Client: The target is the Peptidase C39-like domain-containing protein from unclassified Queuovirinae.
Target sequence: MMQHLMQPTPDSCMATCMGMIVGLSADQAYNEFHERLYYKRDKGEWYDDILDEYKIPYSYGHPRKNTIFGDAIFILTTPSLNMKGGTHAILALSTFEGNIRILDPIRGWPLKKYYVWGEPNLPNEVELTSWSVDLIIPARLEVK
Starting binder sequence: DDDDVDDDDVSVDEYPGRKVKLLVLLYKGKPVMQILRFKDGTITIHESVEVKSEKELKKYKKVIKKLMKKLEKEERKAIKKVLKL

Structure prediction before any mutation:
């Protein structure tokens, strides 16, 4: 069962998303991935290098297809709700039944807004309506 | 027949990756099967799990047979093995 993690710093959403995928704590994910994903991004380091190291299969998103589908984890880039002009990394978990759950690493920070799927129920919730799909990680596959 | 599967109701979406390609088999816009095709030739199949009756199973098999026409030989072989077609 994937557990939601709260990012430990304002700029560690990417590392925290990776921590949720690979099963680390928020602090472990920060220590392992934040420098690579945030500070060494200009050296070509990204999610796919980490997924390759963990031997987790994935596909790239399509620039003109942003549909969330099937039984998979989607790494998304979204407009930041908390930093003007910025972008924010979140996860969407989808099932074959059509259930979609958002895991937003900023959720839990005081006075910060975070994304949800569908109609917001709380003042800090914002409906997700704009994103790009970075990577798709199919769930529950048997390797033969 | 009322149970016939229309060609326009099925489609296959394809998503590339470094070592694997994801194929998503759709019926009326809903995914019914996900296939990973690895560069080494390995194929894995993940099905929708909610087949509740023999009637539903019969319909599912008709849908998959129609979708198989849109796939390559090795993917068709793998599906036949899993579904015992």
């Amino acid at each position: 069962m994937m557990q939601h993690l709260m990012q430990p710093t304002p700029d560690s959403c990417m590392a925290t998303c990776m921590g949720m995928i690979v099963g680390l704590s928020a602090d472990q994910a920060y220590n392992e991935f934040h420098e690579r994903l945030y500070y060494k991004r200009d050296k070509g380091e990204w999610y796919d290098d980490i997924l390759d190291e963990y031997k987790i299969p994935y596909s790239y998103g399509h620039p003109r297809k942003n549909t969330i589908f099937g039984d998979a984890i989607f790494i998304l880039t979204t407009p930041s709700l908390n930093m003007k002009g910025g972008t924010h990394a979140i996860l969407a978990l989808s099932t074959f039944e059509g259930n979609i759950r958002i895991l937003d690493p900023i959720r839990g920070w005081p006075l910060k807004k975070y994304y949800v799927w569908g109609e917001p129920n709380l003042p800090n919730e914002v409906e997700l309506t704009s994103w790009s799909v970075d990577l798709i990680i199919p769930a529950r596959l048997e390797v033969k | 027949d009322d149970d016939d599967v229309d060609d326009d109701d099925v489609s296959v979406d394809e998503y590339p990756g470094r070592k694997v390609k994801l194929l998503v088999l759709l019926y009326k816009g809903k995914p019914v099967m996900q296939i990973l095709r690895f560069k080494d030739g390995t194929i894995t199949i993940h099905e929708s799990v909610e087949v509740k009756s023999e009637k539903e199973l019969k319909k599912y098999k008709k849908v998959i047979k129609k979708l198989m026409k849109k796939l390559e030989k090795e993917e068709r072989k793998a599906i036949k093995k899993v579904l015992k077609l």
The structures and the changes in binding discussed here are all computed predictions; none has been measured.

Client: With respect to the target, is the F38V/I43R/E47L variant predicted to be an improvement on the starting design?

Consultant: No, a step backward, according to the prediction, so the starting design remains the parent. In the parent, the binder's F38, on strand 3, lies against the target's P57. On strand 4, E47 only grazes the target's F96, and I43 has no steady contact. The variant isn't placed with confidence, so its new contacts can't be read. One possible reason is that valine, smaller than phenylalanine, offers P57 less surface, but the three substitutions aren't separated.

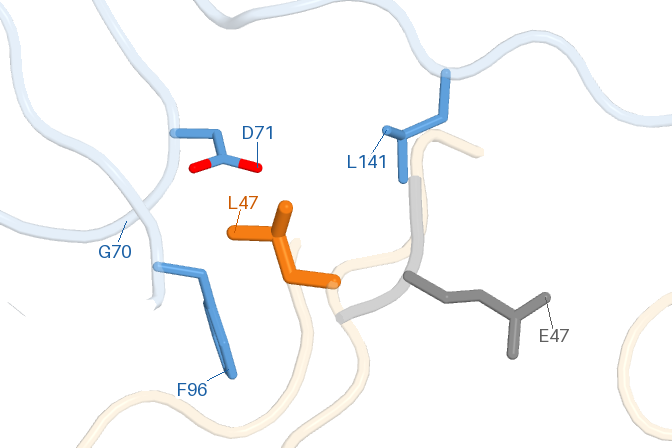
Close-up of E47L, with the old side chain in gray, the new one in orange and the target's residues, including G70, D71, F96 and L141, in blue. Each close-up shows one of several predicted models, with close polar atoms joined by dashes; the text counts only contacts that most of the models share.

Client: Would P31T/F38W/S48G leave the binder binding the target any differently from the parent?

Consultant: Yes, more strongly, by prediction, and this variant becomes the new parent. On strand 3, T31 keeps the contacts P31 had with the target's G70 and F96, and W38 still covers the target's P57. In the loop after strand 4, G48 nearly gives up S48's contact with F96. The binder's E50 also no longer sits close to the target's E97, which has the same charge. The larger aromatic surface of W38 against P57 may help, though the gain belongs to the set.

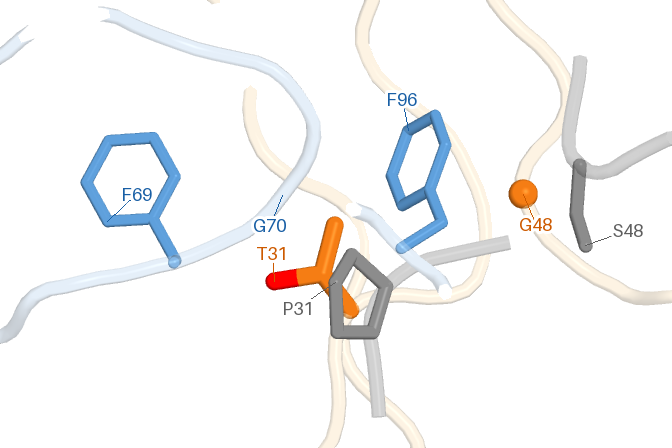
Close-up of P31T and S48G, with the target's F69, G70 and F96.

Client: Does G17V/R18K/H46W compromise predicted binding relative to the parent?

Consultant: Yes, it compromises it badly in the model, and the parent stays. The binder's R18, in the loop after strand 1, forms salt bridges with the target's D48, D49 and D52 and hydrogen-bonds to Y60. Its neighbor G17 lightly touches Y58, S59 and Y60, while H46 on strand 4 meets F96 and R140. None of the replacements can be placed reliably. Lysine keeps the positive charge at 18, so charge alone doesn't account for the loss; bulkier side chains at 17 and 46 may crowd the interface.

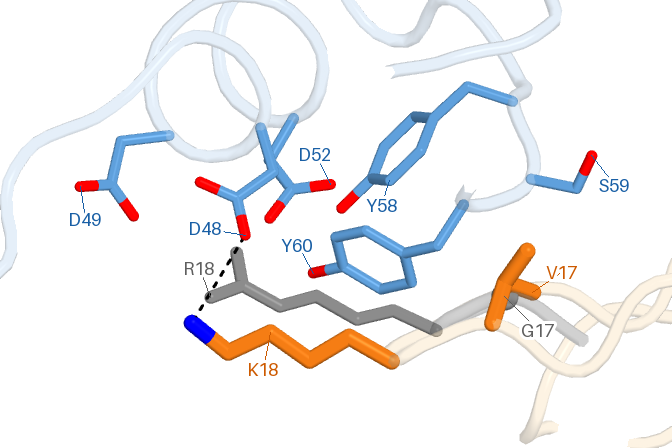
Close-up of R18K and G17V, with the target's D48, D49, D52, Y58, S59 and Y60.

Client: Is the P16Y/L22I/E47M variant a gain or a loss for predicted binding, in your view?

Consultant: Seemingly a loss, as modelled, so the parent is unchanged. In the loop after strand 1, Y16 keeps P16's backbone-to-backbone hydrogen bond with the target's Y60. On strand 2, L22 gives way to an isoleucine that touches S59 and P138 instead of F69, and its backbone hydrogen bond to S59 disappears. On strand 4, M47 lacks the backbone hydrogen bond E47 made to R140. Fewer hydrogen bonds may explain the result, but no single substitution can be blamed.

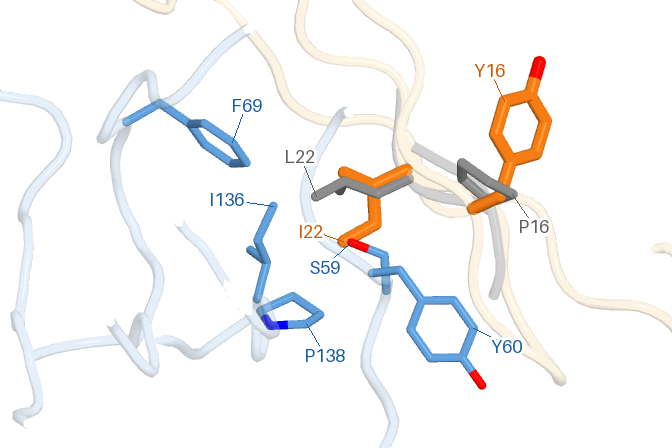
Close-up of L22I and P16Y, with the target's S59, Y60, F69, I136 and P138.

Client: Is the L22N/Q34L/E47Q variant predicted to be an improvement on the parent?

Consultant: No, a large step backward in the prediction; the parent holds. The binder's L22 rests on the target's F69, and its backbone hydrogen-bonds to S59. Q34, on strand 3, touches G70, D71 and F96, and its side chain hydrogen-bonds to the backbone of D71. E47's backbone bonds to R140. The variant has no dependable placement. The chemistry is plausibly swapped the wrong way round: a polar side chain arrives beside F69, and a greasy one replaces the hydrogen-bonding glutamine.

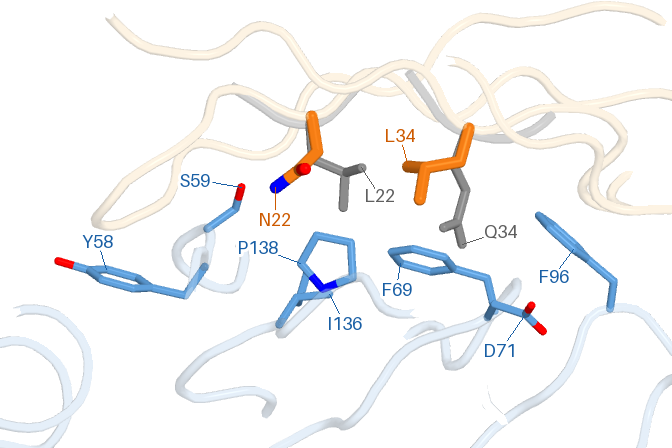
Close-up of Q34L and L22N, laid onto the earlier design's pose, with target residues including S59, F69, D71 and F96.

Client: Would H46R/E47P/V49P leave the binder binding the target any differently from the parent?

Consultant: Yes, more strongly, the model suggests, and this variant is the parent from here on. On strand 4, H46 touched the target's F96 and R140. R46 instead forms a salt bridge with D71, and its side chain hydrogen-bonds to the backbone of D71 and A139. P47 loses E47's backbone hydrogen bond to R140, while P49, in the following loop, gains contact with F96. Arginine's positive charge beside D71 is a likely contributor, though the three substitutions arrive together.

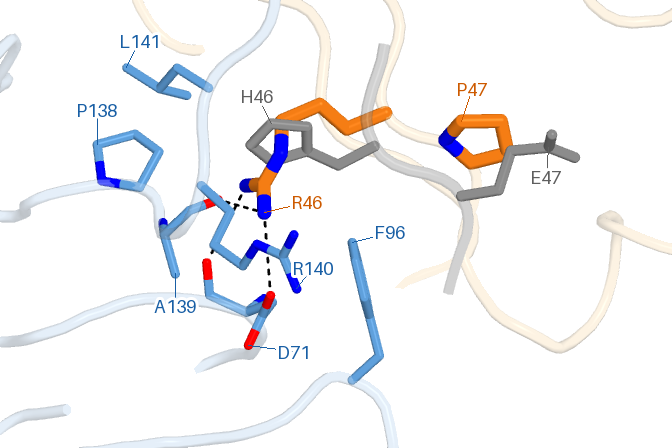
Close-up of H46R and E47P, with the target's D71, F96, P138, A139, R140 and L141.

Client: Does R46K/P47D/G48V compromise predicted binding relative to the parent?

Consultant: Yes, severely, by prediction, and the parent stays in place. K46 touches only the target's R140, losing R46's salt bridge with D71 and its hydrogen bonds to the backbone of D71 and A139. Next to it on strand 4, D47 comes close to D71, where P47 had merely brushed F96. V48, in the loop, has no steady contact. A likely reason is that one negative charge now faces another, just where the positive partner has moved away.

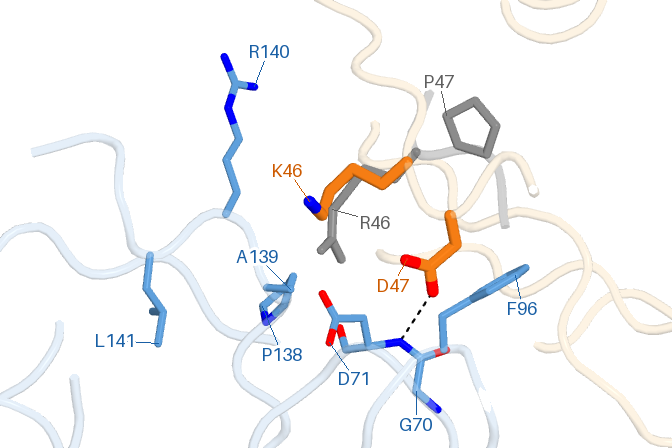
Close-up of R46K and P47D, with target residues including D71, F96, A139 and R140.

Client: Would you call the G17Y/R18K/T44Y variant a gain or a loss for predicted binding?

Consultant: Seemingly a heavy loss, on the computed evidence; the parent is kept. The loop residue G17 sits lightly against the target's Y58, S59 and Y60, and R18 beside it holds the acidic group D48, D49 and D52. T44, on strand 4, has no steady contact. The model finds no trustworthy position for the variant. Tyrosine is far larger than glycine and may not fit at 17, but R18K changes at the same time.

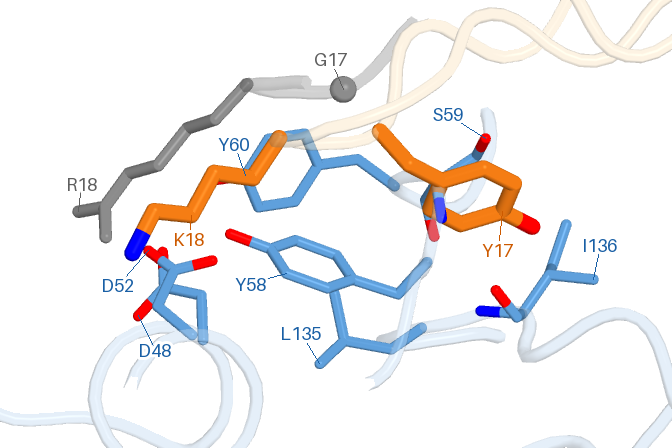
Close-up of R18K and G17Y, laid onto the earlier design's pose, with target residues including D48, D52, Y58, S59 and Y60.

Client: Is the Y15L/P16D/R18E variant predicted to be an improvement on the parent?

Consultant: No, a large step backward, the prediction indicates, so the parent remains. The binder's Y15, on strand 1, lies against the target's H62, F69 and I136, and its backbone hydrogen-bonds to S59. P16 shares a backbone hydrogen bond with Y60, and R18 pairs with three aspartates. The variant's position is too uncertain to read. E18 would turn attraction to those aspartates into repulsion, which probably hurts, whatever the other two substitutions do.

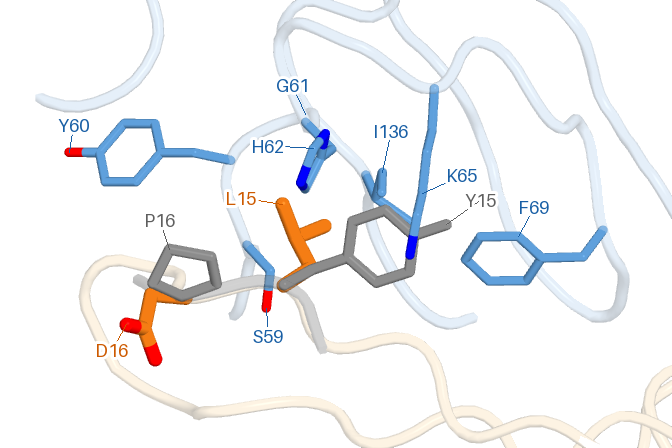
Close-up of Y15L and P16D, laid onto the earlier design's pose, with target residues including S59, Y60, H62, F69 and I136.

Client: Would P16L/L22I/R46I leave the binder binding the target any differently from the parent?

Consultant: Yes, much more weakly, as computed, and the parent is retained. L16 keeps the backbone hydrogen bond with the target's Y60. I22 trades contact with F69 and P138 for S59 and I136, and loses its backbone hydrogen bond to S59. I46 touches F96 and L141 but has none of R46's polar links to D71 and A139. An uncharged side chain can't replace that salt bridge, a plausible part of the loss.

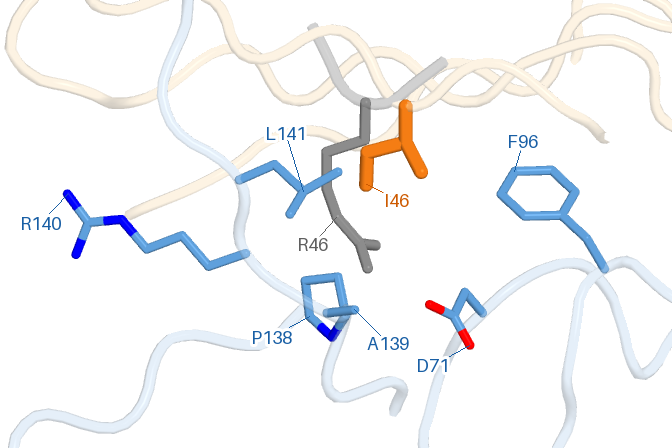
Close-up of R46I, with the target's D71, F96, P138, A139, R140 and L141.

Client: Does K19Y/P47R/G48V compromise predicted binding relative to the parent?

Consultant: Yes, it compromises it strongly in the prediction, and the parent stands. Yet the contacts look no poorer. In the loop after strand 1, Y19 rests on the target's D52, which K19 barely reached. On strand 4, R47 makes fuller contact with F96 than P47 did, and V48 grazes F96 much as G48 does. These contacts don't explain the result, and it can't be assigned to any one substitution.

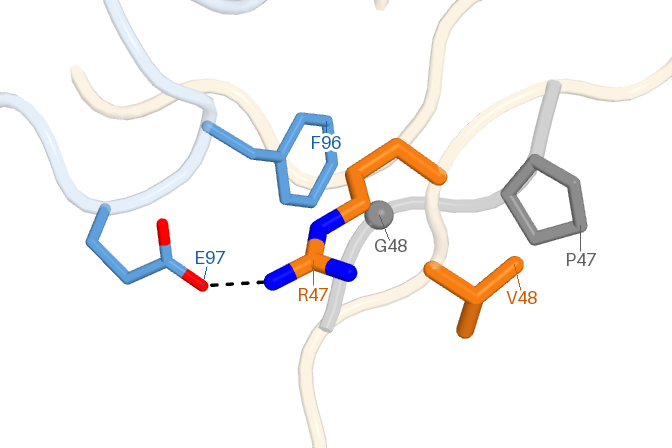
Close-up of P47R and G48V, with the target's F96 and E97.

Client: Is the P16R/R18L/P49G variant a gain or a loss for predicted binding?

Consultant: Seemingly a large loss, if the model is right; the parent carries on. R18's salt bridges with the target's D48, D49 and D52 are at stake, as are P16's backbone hydrogen bond with Y60 and P49's contact with F96. The variant can't be positioned with any certainty. Leucine carries no charge to pair with the aspartates, a reasonable partial explanation. The new arginine at 16 evidently doesn't make up for it.

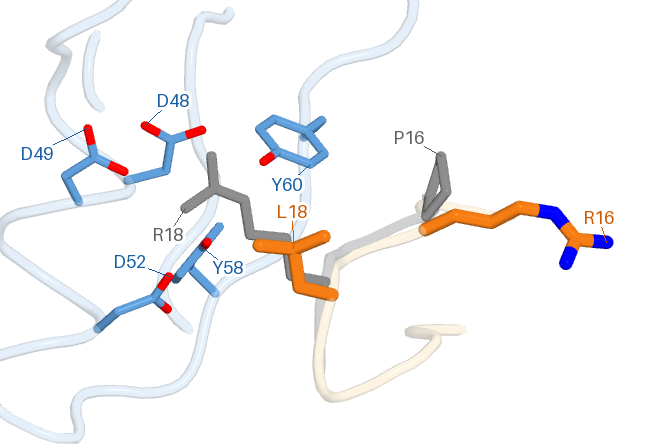
Close-up of R18L and P16R, laid onto the earlier design's pose, with the target's D48, D49, D52, Y58 and Y60.

Client: Is the V20S/Q34H/R46K variant predicted to be an improvement on the parent?

Consultant: No, a large step backward, by prediction, and the parent is unchanged. On strand 2, S20 loses V20's backbone hydrogen bond to the target's S59. H34 keeps Q34's side-chain hydrogen bonds to the backbone of G70 and D71 and adds contact with F69. K46 keeps the salt bridge with D71, but hydrogen-bonds to the backbone of R140 rather than to that of D71 and A139. The lost bonds may matter, but they seem a thin explanation for so large a drop.

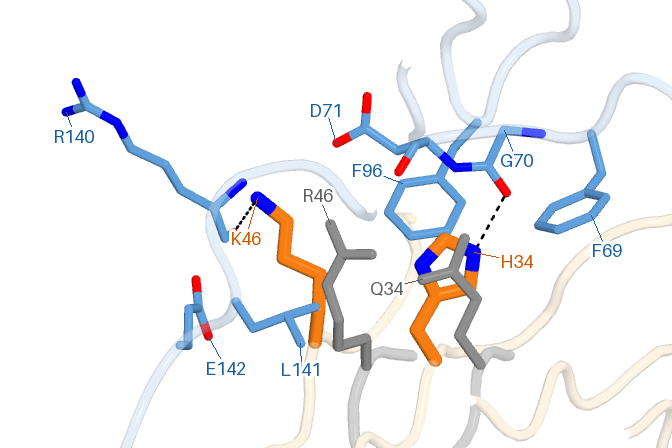
Close-up of Q34H and R46K, with target residues including F69, G70, D71, F96 and R140.

Client: Would D13E/Y15R/T44R leave the binder binding the target any differently from the parent?

Consultant: Yes, far more weakly, the model predicts, so the parent is kept. On strand 1, D13 forms a salt bridge with the target's K65, and Y15 lies against H62, F69 and I136. T44 has no steady contact. No reliable arrangement emerges for the variant. Glutamate preserves the charge at 13, so the likelier problem is a charged arginine replacing an aromatic ring beside F69 and I136, though that isn't isolated.

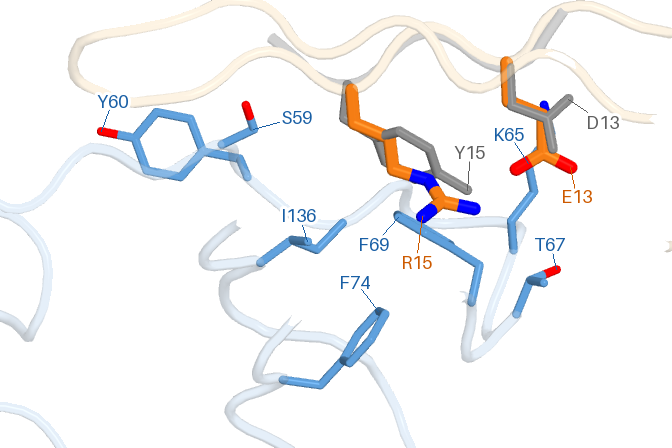
Close-up of Y15R and D13E, laid onto the earlier design's pose, with target residues including K65, F69 and I136.

Client: Does L26F/V32I/T42E compromise predicted binding relative to the parent?

Consultant: No, it's an improvement, in the prediction, and the variant becomes the new parent. On strand 2, F26 reaches the target's F69, which L26 did not. I32 on strand 3 and E42 on strand 4 have no steady target contact, like the residues they replace. Y15's backbone hydrogen bond to S59 is lost. Added aromatic contact with F69 may outweigh that, but I32 and E42 could also contribute indirectly.

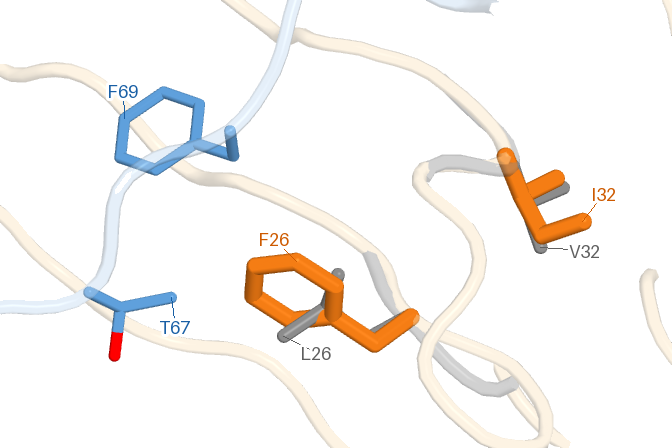
Close-up of L26F and V32I, with the target's T67 and F69.

Client: Is the K19F/P47W/P49N variant a gain or a loss for predicted binding, in your view?

Consultant: Seemingly a loss, as modelled, and the parent stays. F19 rests on the target's D52, and W47 gains a backbone hydrogen bond to R140. Y15's backbone hydrogen bond to S59 also returns. Against that, N49 loses P49's contact with F96 and E97, and D13 no longer touches K65 as closely. The missing nonpolar contact at 49 may contribute, but the gains and losses don't settle the matter.

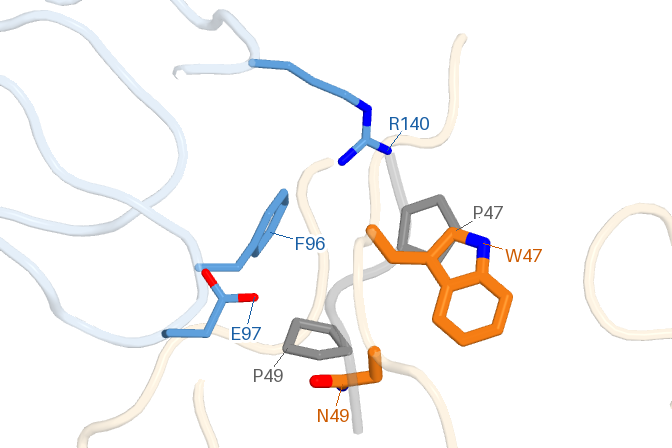
Close-up of P49N and P47W, with the target's F96, E97 and R140.

Client: Is the Y15S/V24F/R46V variant predicted to be an improvement on the parent?

Consultant: No, a large step backward, the prediction says; the parent holds. Y15 touches the target's G61, H62, F69 and I136, and V24, on strand 2, also meets F69. R46's side chain hydrogen-bonds to the backbone of D71 and A139. The variant has no pose firm enough to interpret. Serine and valine are both smaller, and neither can supply what the original tyrosine and arginine do, a likely reason that still leaves V24F unjudged.

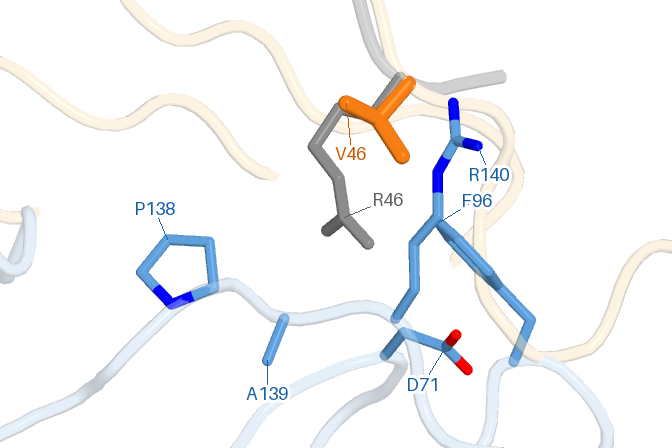
Close-up of R46V, laid onto the earlier design's pose, with the target's D71, F96, P138, A139 and R140.

Client: Which design is the overall best?

Consultant: The parent that came from L26F/V32I/T42E, which also carries T31, W38, G48, R46, P47 and P49. It is predicted to bind far more strongly than the starting design.
Best design sequence: DDDDVDDDDVSVDEYPGRKVKLLVLFYKGKTIMQILRWKDGEITIRPGPEVKSEKELKKYKKVIKKLMKKLEKEERKAIKKVLKL

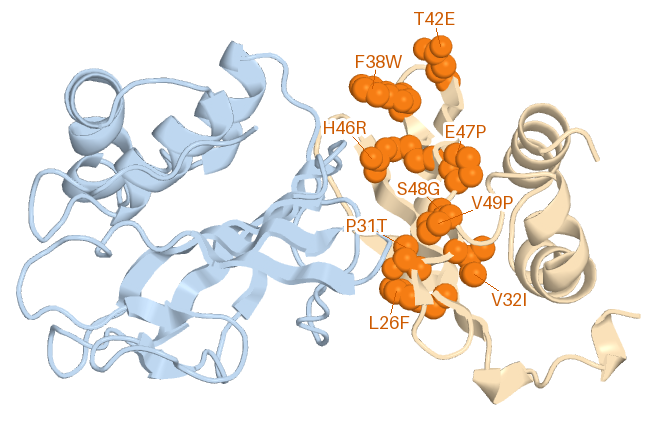
The whole final complex, with the target in pale blue, the binder in pale orange and the side chains that differ from the start as orange spheres.

Client: What does this target want from a binder?

Consultant: The predictions favor a positive charge at each end of the interface. Arginine at 18 faces the target's D48, D49 and D52; every variant that replaces it, even with lysine, is predicted to be much weaker. Arginine at 46 reaches D71 and A139, and lysine, isoleucine and valine there all come in much weaker variants.

Between them, the target's F69 favors nonpolar and aromatic company: Y15, L22, V24 and F26. Leucine, serine and arginine at 15 all appear in large losses, and L22 does no better as isoleucine or asparagine. W38 suits P57, while Q34 serves the backbone of G70 and D71. D13 pairs with K65, and P49 covers F96 and E97.

The predictions advise against acid near the target's aspartates, bulk at G17, and changes to P16, even those that keep its backbone hydrogen bond. Valine at 48 also appears only in large losses. Since every variant combines three substitutions, these are leanings for each position, not isolated effects.